# Fitting a nanobody to a DUF3617 domain-containing protein

This site on a DUF3617 domain-containing protein poses a problem of mixed chemistry. A helix rich in methionine and alanine, hydrophobic strands and a proline-rich loop offer nonpolar surface, but charged and polar groups lie among them. A binder has to cover the former without depriving the latter of water or hydrogen-bonding partners.

Target sequence: MNKKLAALLALTLLGTAHAQSGLKAGLWENRTVRMMVDGKDMTAAMRDAAELRKQQIAKLPPAQRQQAEAALARQGGDPLSRRVCISAEMAARQQPMVPRPPRAECEPPKFKRDGQRTTFELSCTQEGGKLSGKGEIVTTADLITTRLETRSSDGAGQAHTLLAETQMKYLGSDCGGIKPLEAPAQPASAAAATSRSPRKPAPAK

Starting nanobody (VHH): DVQLQESGGGLVQAGGSLRLSCAASGSTSGIPLMGWWRQAPGKEREFVARINIFGSTDLADSVKGRFTISIDSAENTLALQMNRLKPEDTAVYYCFALSLFSYWGQGTQVTVSS

Computed backbone of the complex, before any changes:
């Protein structure tokens, strides 16, 4: 076998060896399957609290009840499930969807990919203290499972451990009026490295 | 996600009482853990009280017997009843919720004059 044939075979194998994100454009259901807080399983209690809230709202005077029921309906009803619309742009990025704390300064996540499995590490500073995390994302055709374990300090020396397990199930290409998640803007330094174009200037051009 | 808004702070004389409230909105049904932290000038934020979804409470030693934490399920609000206040209780009090991540309110000032 000559060197040219071996090189062509290696290129073919490299093309087939690329792991791809299973994130498809369209409608997904993101369900929390398990929630552990400080070693205690809270999953059933979270459902029971939501049911209790519905029962207590039903006892309110009519005007208060109507407002509370409308607010609850806007939240989707099930506290452990959310529908999410993924745009074609987001899906095309072929990047894992790593949960990120709001209003936090995070180091770039460390990723290790092994086929359909991606492990990751988070290190962030958020209001009230530091957060560290590690997780695992397993991607199949229509299901993305995520396991996330975090540890945070509240600035008072008390630590909290969260373990969340979620399943994101593909429902189809039609988002049914649910607005797509916007793709995050590329970091300014990364954008400068790949493009000279500034953020959209006035109508020149 | 979860948004927290504190209220009820203010100025009070030593020995007096205040009641803080925290309204939770957004994806808030069934929050596993809520609580209160405080931060005095020049100090790190410190734990005051927390309550879990089972109704179990935990309070810092410095406030046991003086402070009480509770939740109103229908209003989805967290409360901190603060009695027999001391000047050392002066701080910004933050509402805290633990769900997918840690969520913090903007804080409300409590000032206890001697």
């Amino acid at each position: 076998m000559n060197k040219k044939l071996a090189a062509l075979l290696a290129l073919t194998l490299l093309g087939t060896a690329h792991a791809q994100s299973g994130l498809k454009a369209g409608l997904w259901e993101n369900r929390t399957v398990r929630m552990m807080v400080d070693g205690k399983d809270m999953t059933a209690a979270m459902r029971d609290a939501a049911e209790l809230r519905k029962q207590q709202i039903a006892k309110l005077p009519p005007a208060q009840r109507q407002q509370a029921e409308a607010a609850l309906a806007r939240q989707g009803g099930d506290p452990l499930s959310r529908r999410v619309c993924i745009s074609a742009e987001m899906a095309a990025r072929q990047q894992p969807m790593v949960p990120r704390p709001p209003r936090a300064e995070c180091e770039p996540p460390k990723f290790k990919r092994d086929g359909q499995r991606t492990t990751f590490e988070l290190s962030c500073t958020q209001e009230g203290g530091k957060l560290s995390g590690k997780g695992e994302i397993v991607t199949t055709a229509d299901l993305i499972t995520t396991r996330l374990e975090t540890r945070s300090s509240d600035g008072a020396g008390q630590a909290h451990t969260l373990l969340a397990e979620t399943q994101m199930k593909y429902l189809g290409s039609d988002c049914g009026g649910i607005k797509p998640l916007e793709a995050p803007a590329q970091p300014a330094s990364a954008a400068a490295a790949t493009s000279r174009s500034p953020r959209k200037p006035a109508p020149a051009k | 996600d979860v948004q927290l808004q504190e209220s009820g702070g203010g100025l009070v004389q030593a020995g007096g009482s205040l009641r803080l409230s925290c309204a939770a909105s957004g994806s808030t049904s069934g929050i596993p853990l809520m609580g209160w932290w405080r931060q005095a000038p020049g100090k790190e934020r410190e734990f005051v009280a927390r309550i879990n979804i089972f109704g179990s409470t935990d309070l810092a030693d410095s406030v046991k017997g003086r402070f009480t934490i509770s939740i109103d399920s229908a209003e989805n609000t967290l409360a901190l009843q603060m009695n027999r206040l001391k000047p050392e209780d002066t701080a910004v009090y933050y509402c805290f919720a633990l769900s997918l991540f840690s969520y913090w309110g903007q804080g409300t000032q409590v000032t206890v004059s001697s």

Residues are numbered sequentially along each chain, with no antibody numbering scheme. All structures and outcomes here are computed, not measured at the bench.

At the start, the binder's first two recognition loops, CDR1 and CDR2, meet the helix carrying target Met42 and Met46, while CDR3 reaches the loop from target Pro99 to Pro102. Each variant is made from, and compared with, the best design so far, called the parent sequence.

## L33M

With the parent sequence as the baseline, L33M raises predicted affinity. This CDR1 residue only grazes target His160, whether leucine or methionine, so local contacts do not explain the gain. The benefit may be indirect: binder Ser27 gains a hydrogen bond to target Arg53, and binder Ser73 bonds to target Arg53 and Gln56. The mutation is carried forward.

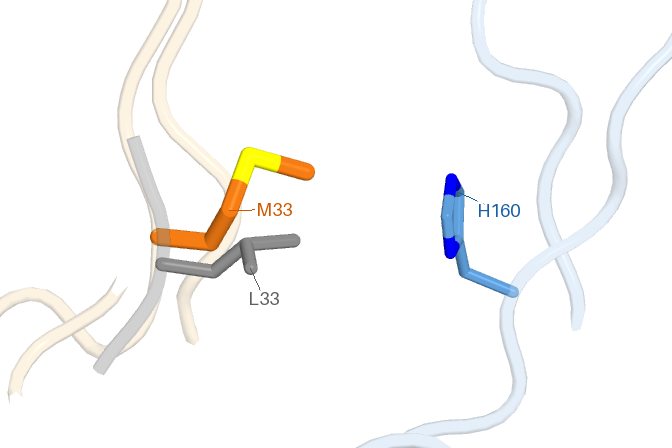
L33M beside target His160, with the old side chain gray, the new one orange and the target residue blue. Dashes in these pictures mark polar contacts in a single prediction; the text goes by what most predictions agree on, which may be fewer bonds.

## G30T + L98N + S99Y

Carrying G30T + L98N + S99Y, the modelled complex appears far less stable than the parent's. In the parent, binder Leu98 rests against target His160 and Leu162, while binder Gly30 and Ser99 make only glancing contact. The variant has no reliable pose, so there are no new contacts to interpret. Lost hydrophobic packing or added bulk could be responsible, and the parent stays.

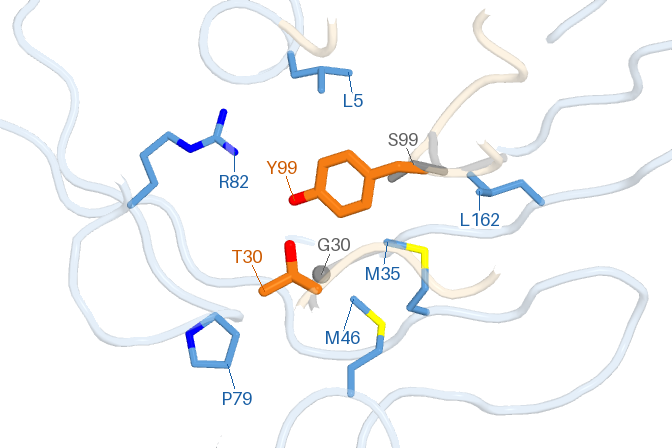
S99Y and G30T, with target residues including Met35, Met46, Pro79 and Leu162.

## S29A + F101L + S102L

Once S29A + F101L + S102L is in the sequence, affinity is expected to be lower. In CDR3, Leu101 still meets the target's proline-rich loop but misses target Leu131, Leu148 and Thr150, which phenylalanine reaches. Binder Leu102 replaces a hydrogen bond to target Ser152 with packing, and as the pose shifts, binder residue 29 moves from target Ala49 and Ala50 to Arg53. Any of these could contribute, and the set is dropped.

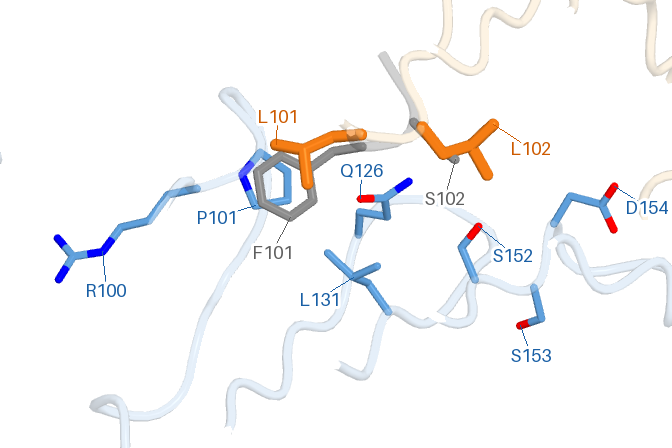
F101L and S102L near target Arg100, Pro101, Gln126, Leu131 and Ser152.

## T28V

With T28V, the binder is predicted to be on par with the parent sequence. Neither threonine nor valine makes a lasting target contact from this CDR1 position, which may be why exchanging a hydroxyl for a methyl group matters little here. Binder Thr28 stays.

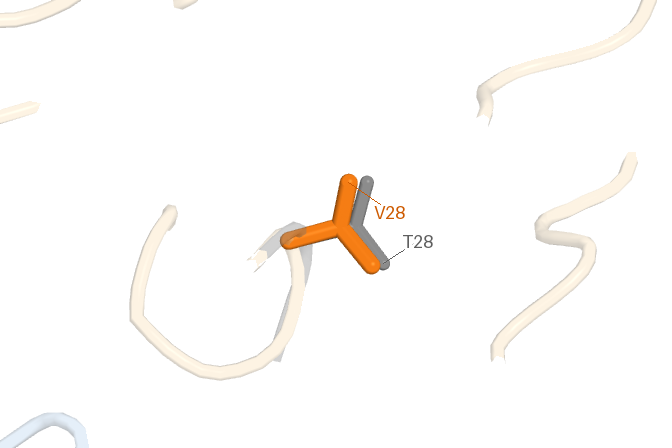
T28V, with no target residue near enough to draw.

## F54L + S102K

The F54L + S102K variant is predicted to associate with the target more readily than the parent. Binder Lys102 trades serine's hydrogen bonds with target Gln126 and Ser152 for a salt bridge to target Asp154. In CDR2, the smaller Leu54 keeps target Met42 but releases Lys40 and Ala45. The pose adjusts, bringing binder Arg50 against target His160. Charge pairing is a plausible benefit, though neither mutation is tested alone. Both enter the parent sequence.

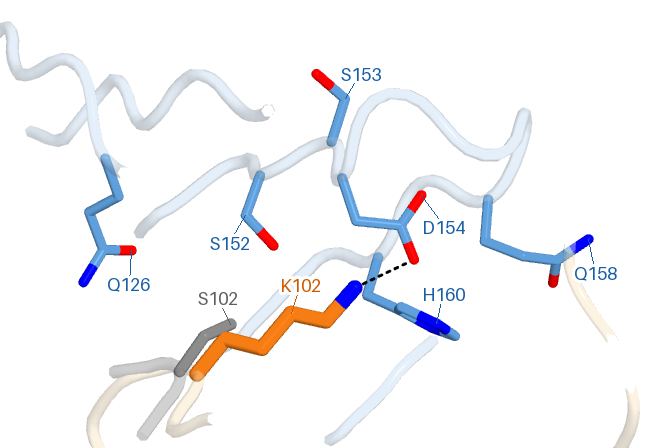
S102K among target Gln126, Ser152, Asp154 and His160.

## I53L

Relative to the new parent, I53L lowers predicted affinity. In CDR2, Ile53 lies against target Met42, Ala45 and Met46. Leucine loses the Met42 contact, and binder Leu98 also parts from target Val37. Because these side chains are isomers, the result suggests that the helix is sensitive to where the chain branches. Isoleucine is retained.

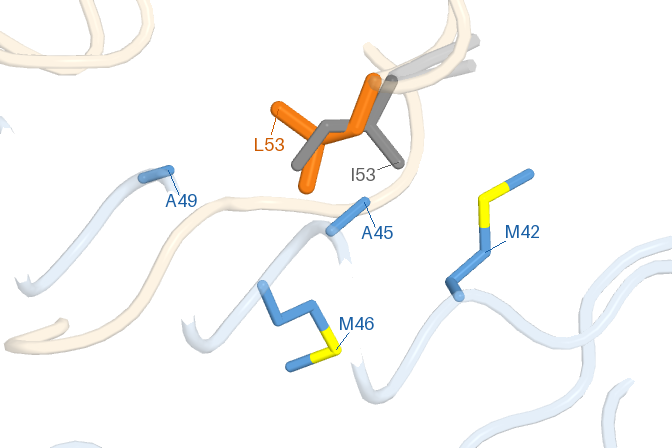
I53L facing target Met42, Ala45, Met46 and Ala49.

## T28V + P32V

With T28V + P32V, the computed complex looks far less stable than the parent's. Binder Val28 loses the contact that threonine now makes with target Gln75. Binder Val32, also in CDR1, keeps target Val37 and Met46 but loses proline's contact with Met42. The pose moves, drawing binder Met33 and Arg50 off target His160. This variant cannot apportion the loss between its mutations, and neither is kept.

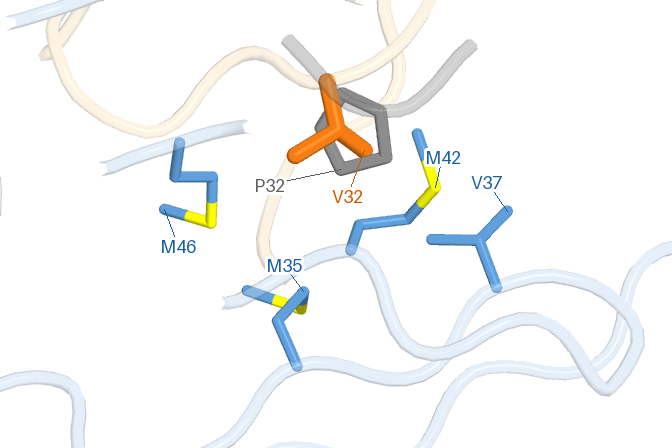
P32V with target Met35, Val37, Met42 and Met46.

## P32V

Once P32V alone is introduced, predicted affinity is far lower, so this mutation suffices for a large loss. Contact with target Met42 again disappears, as does the salt bridge from binder Glu75 to target Arg53. Valine is similarly nonpolar, so the missing ingredient is probably proline's ring shape or its restraint on the backbone. The parent stands.

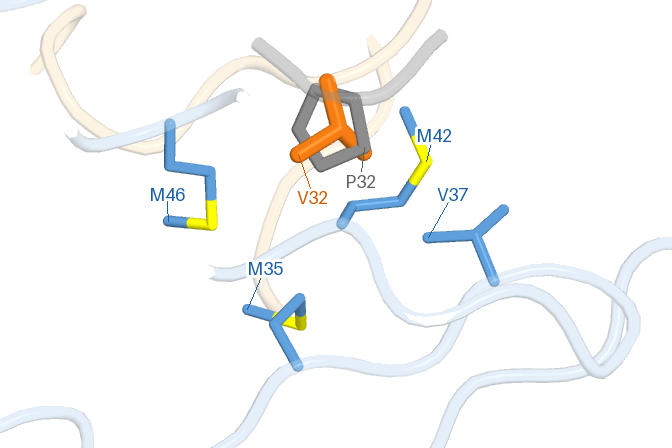
The single mutation P32V beside target Met35, Val37, Met42 and Met46.

## S29F + L98F

S29F + L98F is predicted to make a poorer binder than the parent sequence. Binder Phe29 leans on target Arg53, where serine only brushes nearby residues, and binder Phe98 adds target Thr161 and Leu162 to leucine's partners. However, the pose shifts, and the framework's Ala74 and Glu75 lose their hold on target Leu52 and Arg53. The rings may gain local contact at the expense of overall fit, and both are discarded.

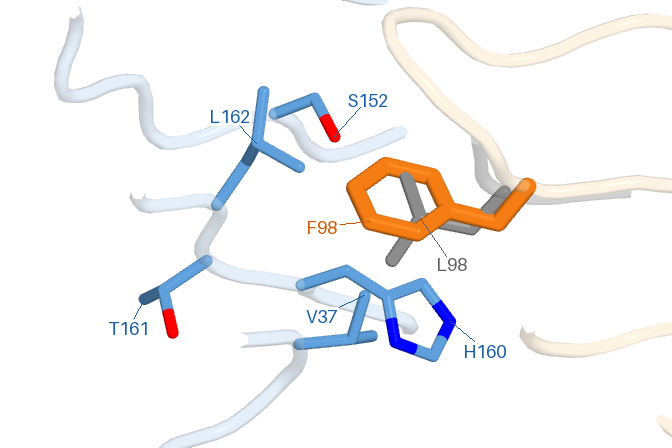
L98F near target Val37, His160, Thr161 and Leu162.

## T28V on the current parent

This time, the T28V variant is predicted to associate less readily than its parent. Binder Thr28 now has a contact with target Gln75 to lose, and valine does not keep it. In the altered pose, binder Phe47 also leaves target Gln158. A mutation that is neutral in one background can apparently be costly in another. Threonine remains.

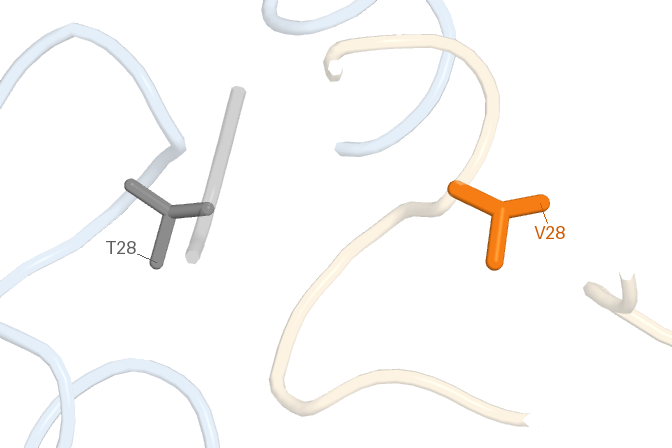
T28V with the old binder laid onto the new pose and no target residue close enough to draw.

## S29M

Against the parent baseline, S29M reduces computed affinity. Binder Met29 settles against target Met46 and Leu80, which serine merely skims, but the binder repositions and its Leu98 loses target Val37. As with phenylalanine here, extra nonpolar contact may not repay the disturbance elsewhere. The mutation is left behind.

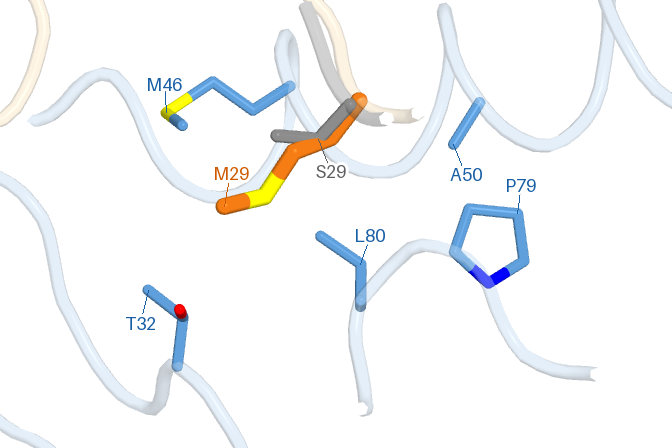
S29M with target Met46, Ala50, Pro79 and Leu80.

## G30L

Carrying G30L, the modelled complex appears much less stable than the parent's. Binder Gly30 forms a backbone-to-backbone hydrogen bond with target Met46. Leucine instead packs against target Met46, Ala49, Ala50 and Pro79, while the framework's packing on target Leu52 and salt bridge to Arg53 vanish. A bulky side chain may unseat the binder along this helix. The parent is unchanged.

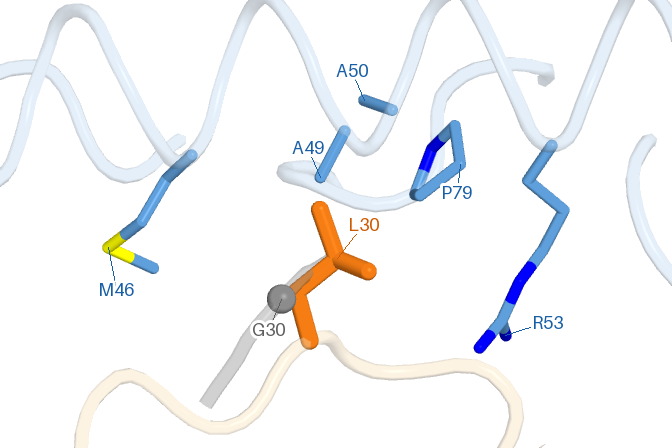
G30L beside target Met46, Ala49, Ala50, Arg53 and Pro79.

## G30P + N52D + D58K

Once G30P + N52D + D58K is in place, affinity is expected to be higher. Binder Pro30 exchanges glycine's hydrogen bond for packing on target Met46, Ala49 and Ala50, and here the framework keeps target Leu52 and Arg53. Perhaps a compact ring fits where leucine does not.

In CDR2, Asp52 keeps asparagine's contact with target Met42 and adds a salt bridge to Lys40. Binder Lys58 hydrogen-bonds to target Gln158, which aspartate scarcely reaches. The contributions cannot be separated, and all three mutations join the parent sequence.

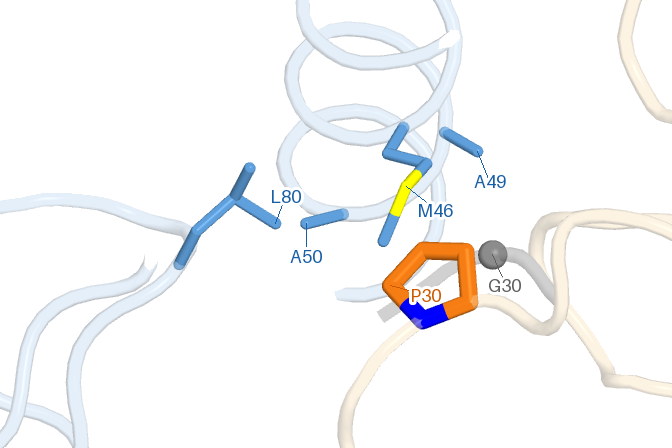
G30P beside target Met46, Ala49, Ala50 and Leu80.

## F101S + K102N

F101S + K102N gives a poorer predicted binder than this parent. Binder Phe101 spans target Pro99 through Pro102 and reaches Leu131, whereas serine retains only Pro102. Binder Asn102 hydrogen-bonds to target Ser152 and the Ser153 backbone but gives up the Asp154 salt bridge. The new polar contacts seem insufficient to cover these losses, and the pair is dropped.

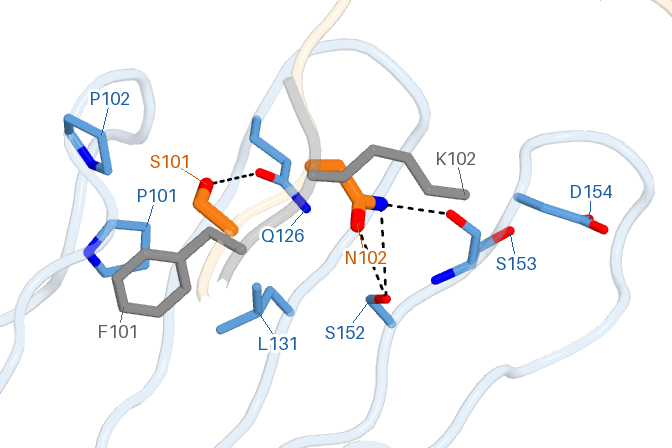
F101S and K102N among target Pro101, Pro102, Leu131, Ser152 and Asp154.

## F101W + K102A

The F101W + K102A variant is predicted to associate about as readily as the parent. Binder Trp101 keeps phenylalanine's partners and adds target Leu148, while binder Ala102 loses the salt bridge to target Asp154. Either the larger ring compensates or the bridge is worth less than it looks. The parent is retained.

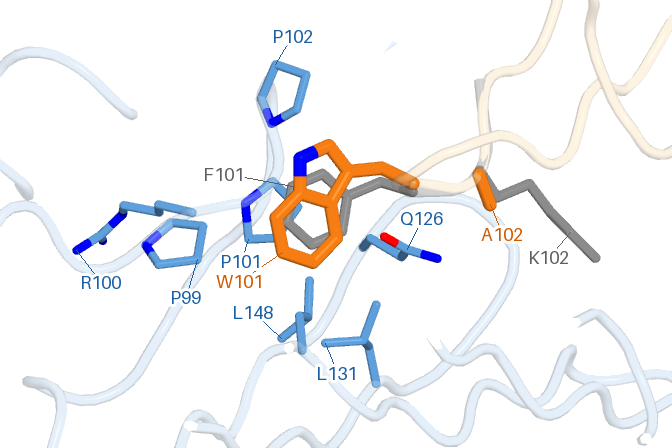
F101W and K102A with target Pro99 through Pro102, Gln126, Leu131 and Leu148.

## T28I + P32G + L100V

Compared with the parent sequence, T28I + P32G + L100V sharply lowers predicted affinity. Binder Gly32 loses proline's close fit with target Val37, Met42 and Met46, and binder Val100 loses leucine's with target Pro99 and Leu148. Binder residue 28 remains marginal, while binder Pro30 leaves target Ala49 and Ala50. Given P32V, removal of proline is a reasonable suspect, though it is not isolated here. None is kept.

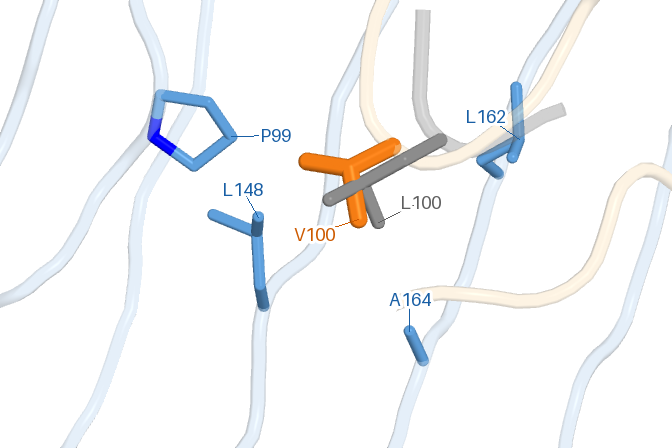
L100V near target Pro99, Leu148, Leu162 and Ala164.

## I53V + F101A

With I53V + F101A, the computed complex appears less stable than the parent's. Binder Val53 touches the same helix residues as isoleucine, but binder Ala101 keeps only target Pro101. The pose shifts, and binder Pro30 again leaves target Ala49 and Ala50. The contacts point toward the missing aromatic ring, without clearing valine. The parent stays.

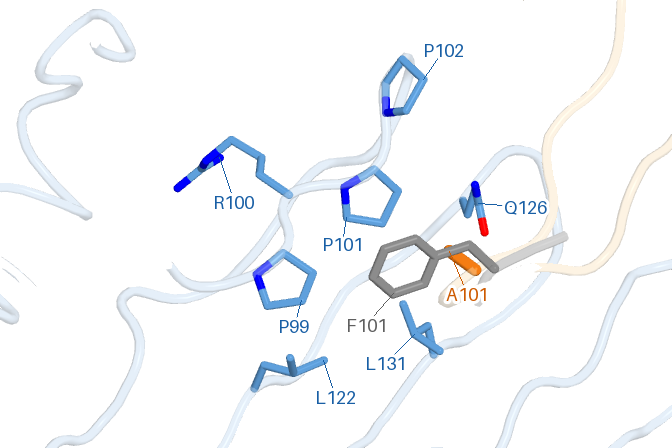
F101A facing target Pro99 through Pro102 and Leu131.

## L100D + Y103H

Once L100D + Y103H is in the sequence, predicted affinity is essentially unchanged. Binder Asp100 gives up leucine's packing on target Pro99 and Leu148, while binder His103 meets target Pro102 as tyrosine does. Binder Phe101 picks up target Leu148, and binder Ser29 gains a backbone hydrogen bond to target Pro79, which may offset the loss. The pair is not adopted.

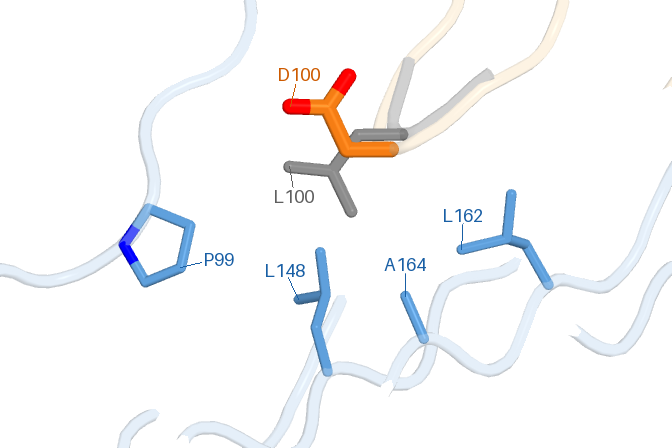
L100D near target Pro99, Leu148, Leu162 and Ala164.

## The resulting design

The best design carries G30P + L33M + N52D + F54L + D58K + S102K. It is predicted to bind far better than the starting nanobody, and its interface is modelled with confidence.

Final sequence: DVQLQESGGGLVQAGGSLRLSCAASGSTSPIPMMGWWRQAPGKEREFVARIDILGSTKLADSVKGRFTISIDSAENTLALQMNRLKPEDTAVYYCFALSLFKYWGQGTQVTVSS

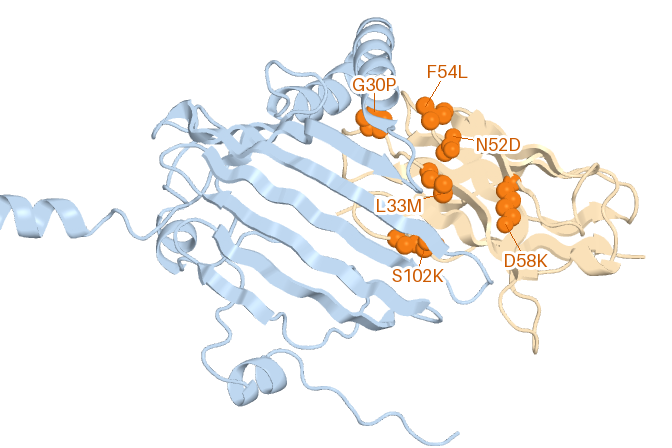
The whole final complex, with the target pale blue, the binder pale orange and side chains that differ from the start as orange spheres.

## What this target wants from a binder

Along the target's methionine-rich helix, the predictions favor precisely shaped nonpolar side chains. Single mutations support binder Pro32 most strongly, followed by Ile53, while Pro30 and Leu54 are supported only in combinations. Binder Met33, near target His160, is favored over leucine. Against the proline-rich loop, binder position 101 appears to need a large aromatic ring: variants with leucine, serine or alanine all fall behind, although each carries other mutations.

Around these patches, the favored design pairs binder Asp52, Glu75 and Lys102 with target Lys40, Arg53 and Asp154, respectively, and offers binder Arg50 and Lys58 to target Gln158. The worth of each pairing is unresolved, and binder positions 100, 102 and 103 tolerate change in some combinations.

The predictions argue against replacing binder Pro32, shrinking Phe101, putting leucine at position 30 or making Ser29 hydrophobic. They favor new contacts that leave the rest of the interface seated, particularly the framework against target Leu52 and Arg53.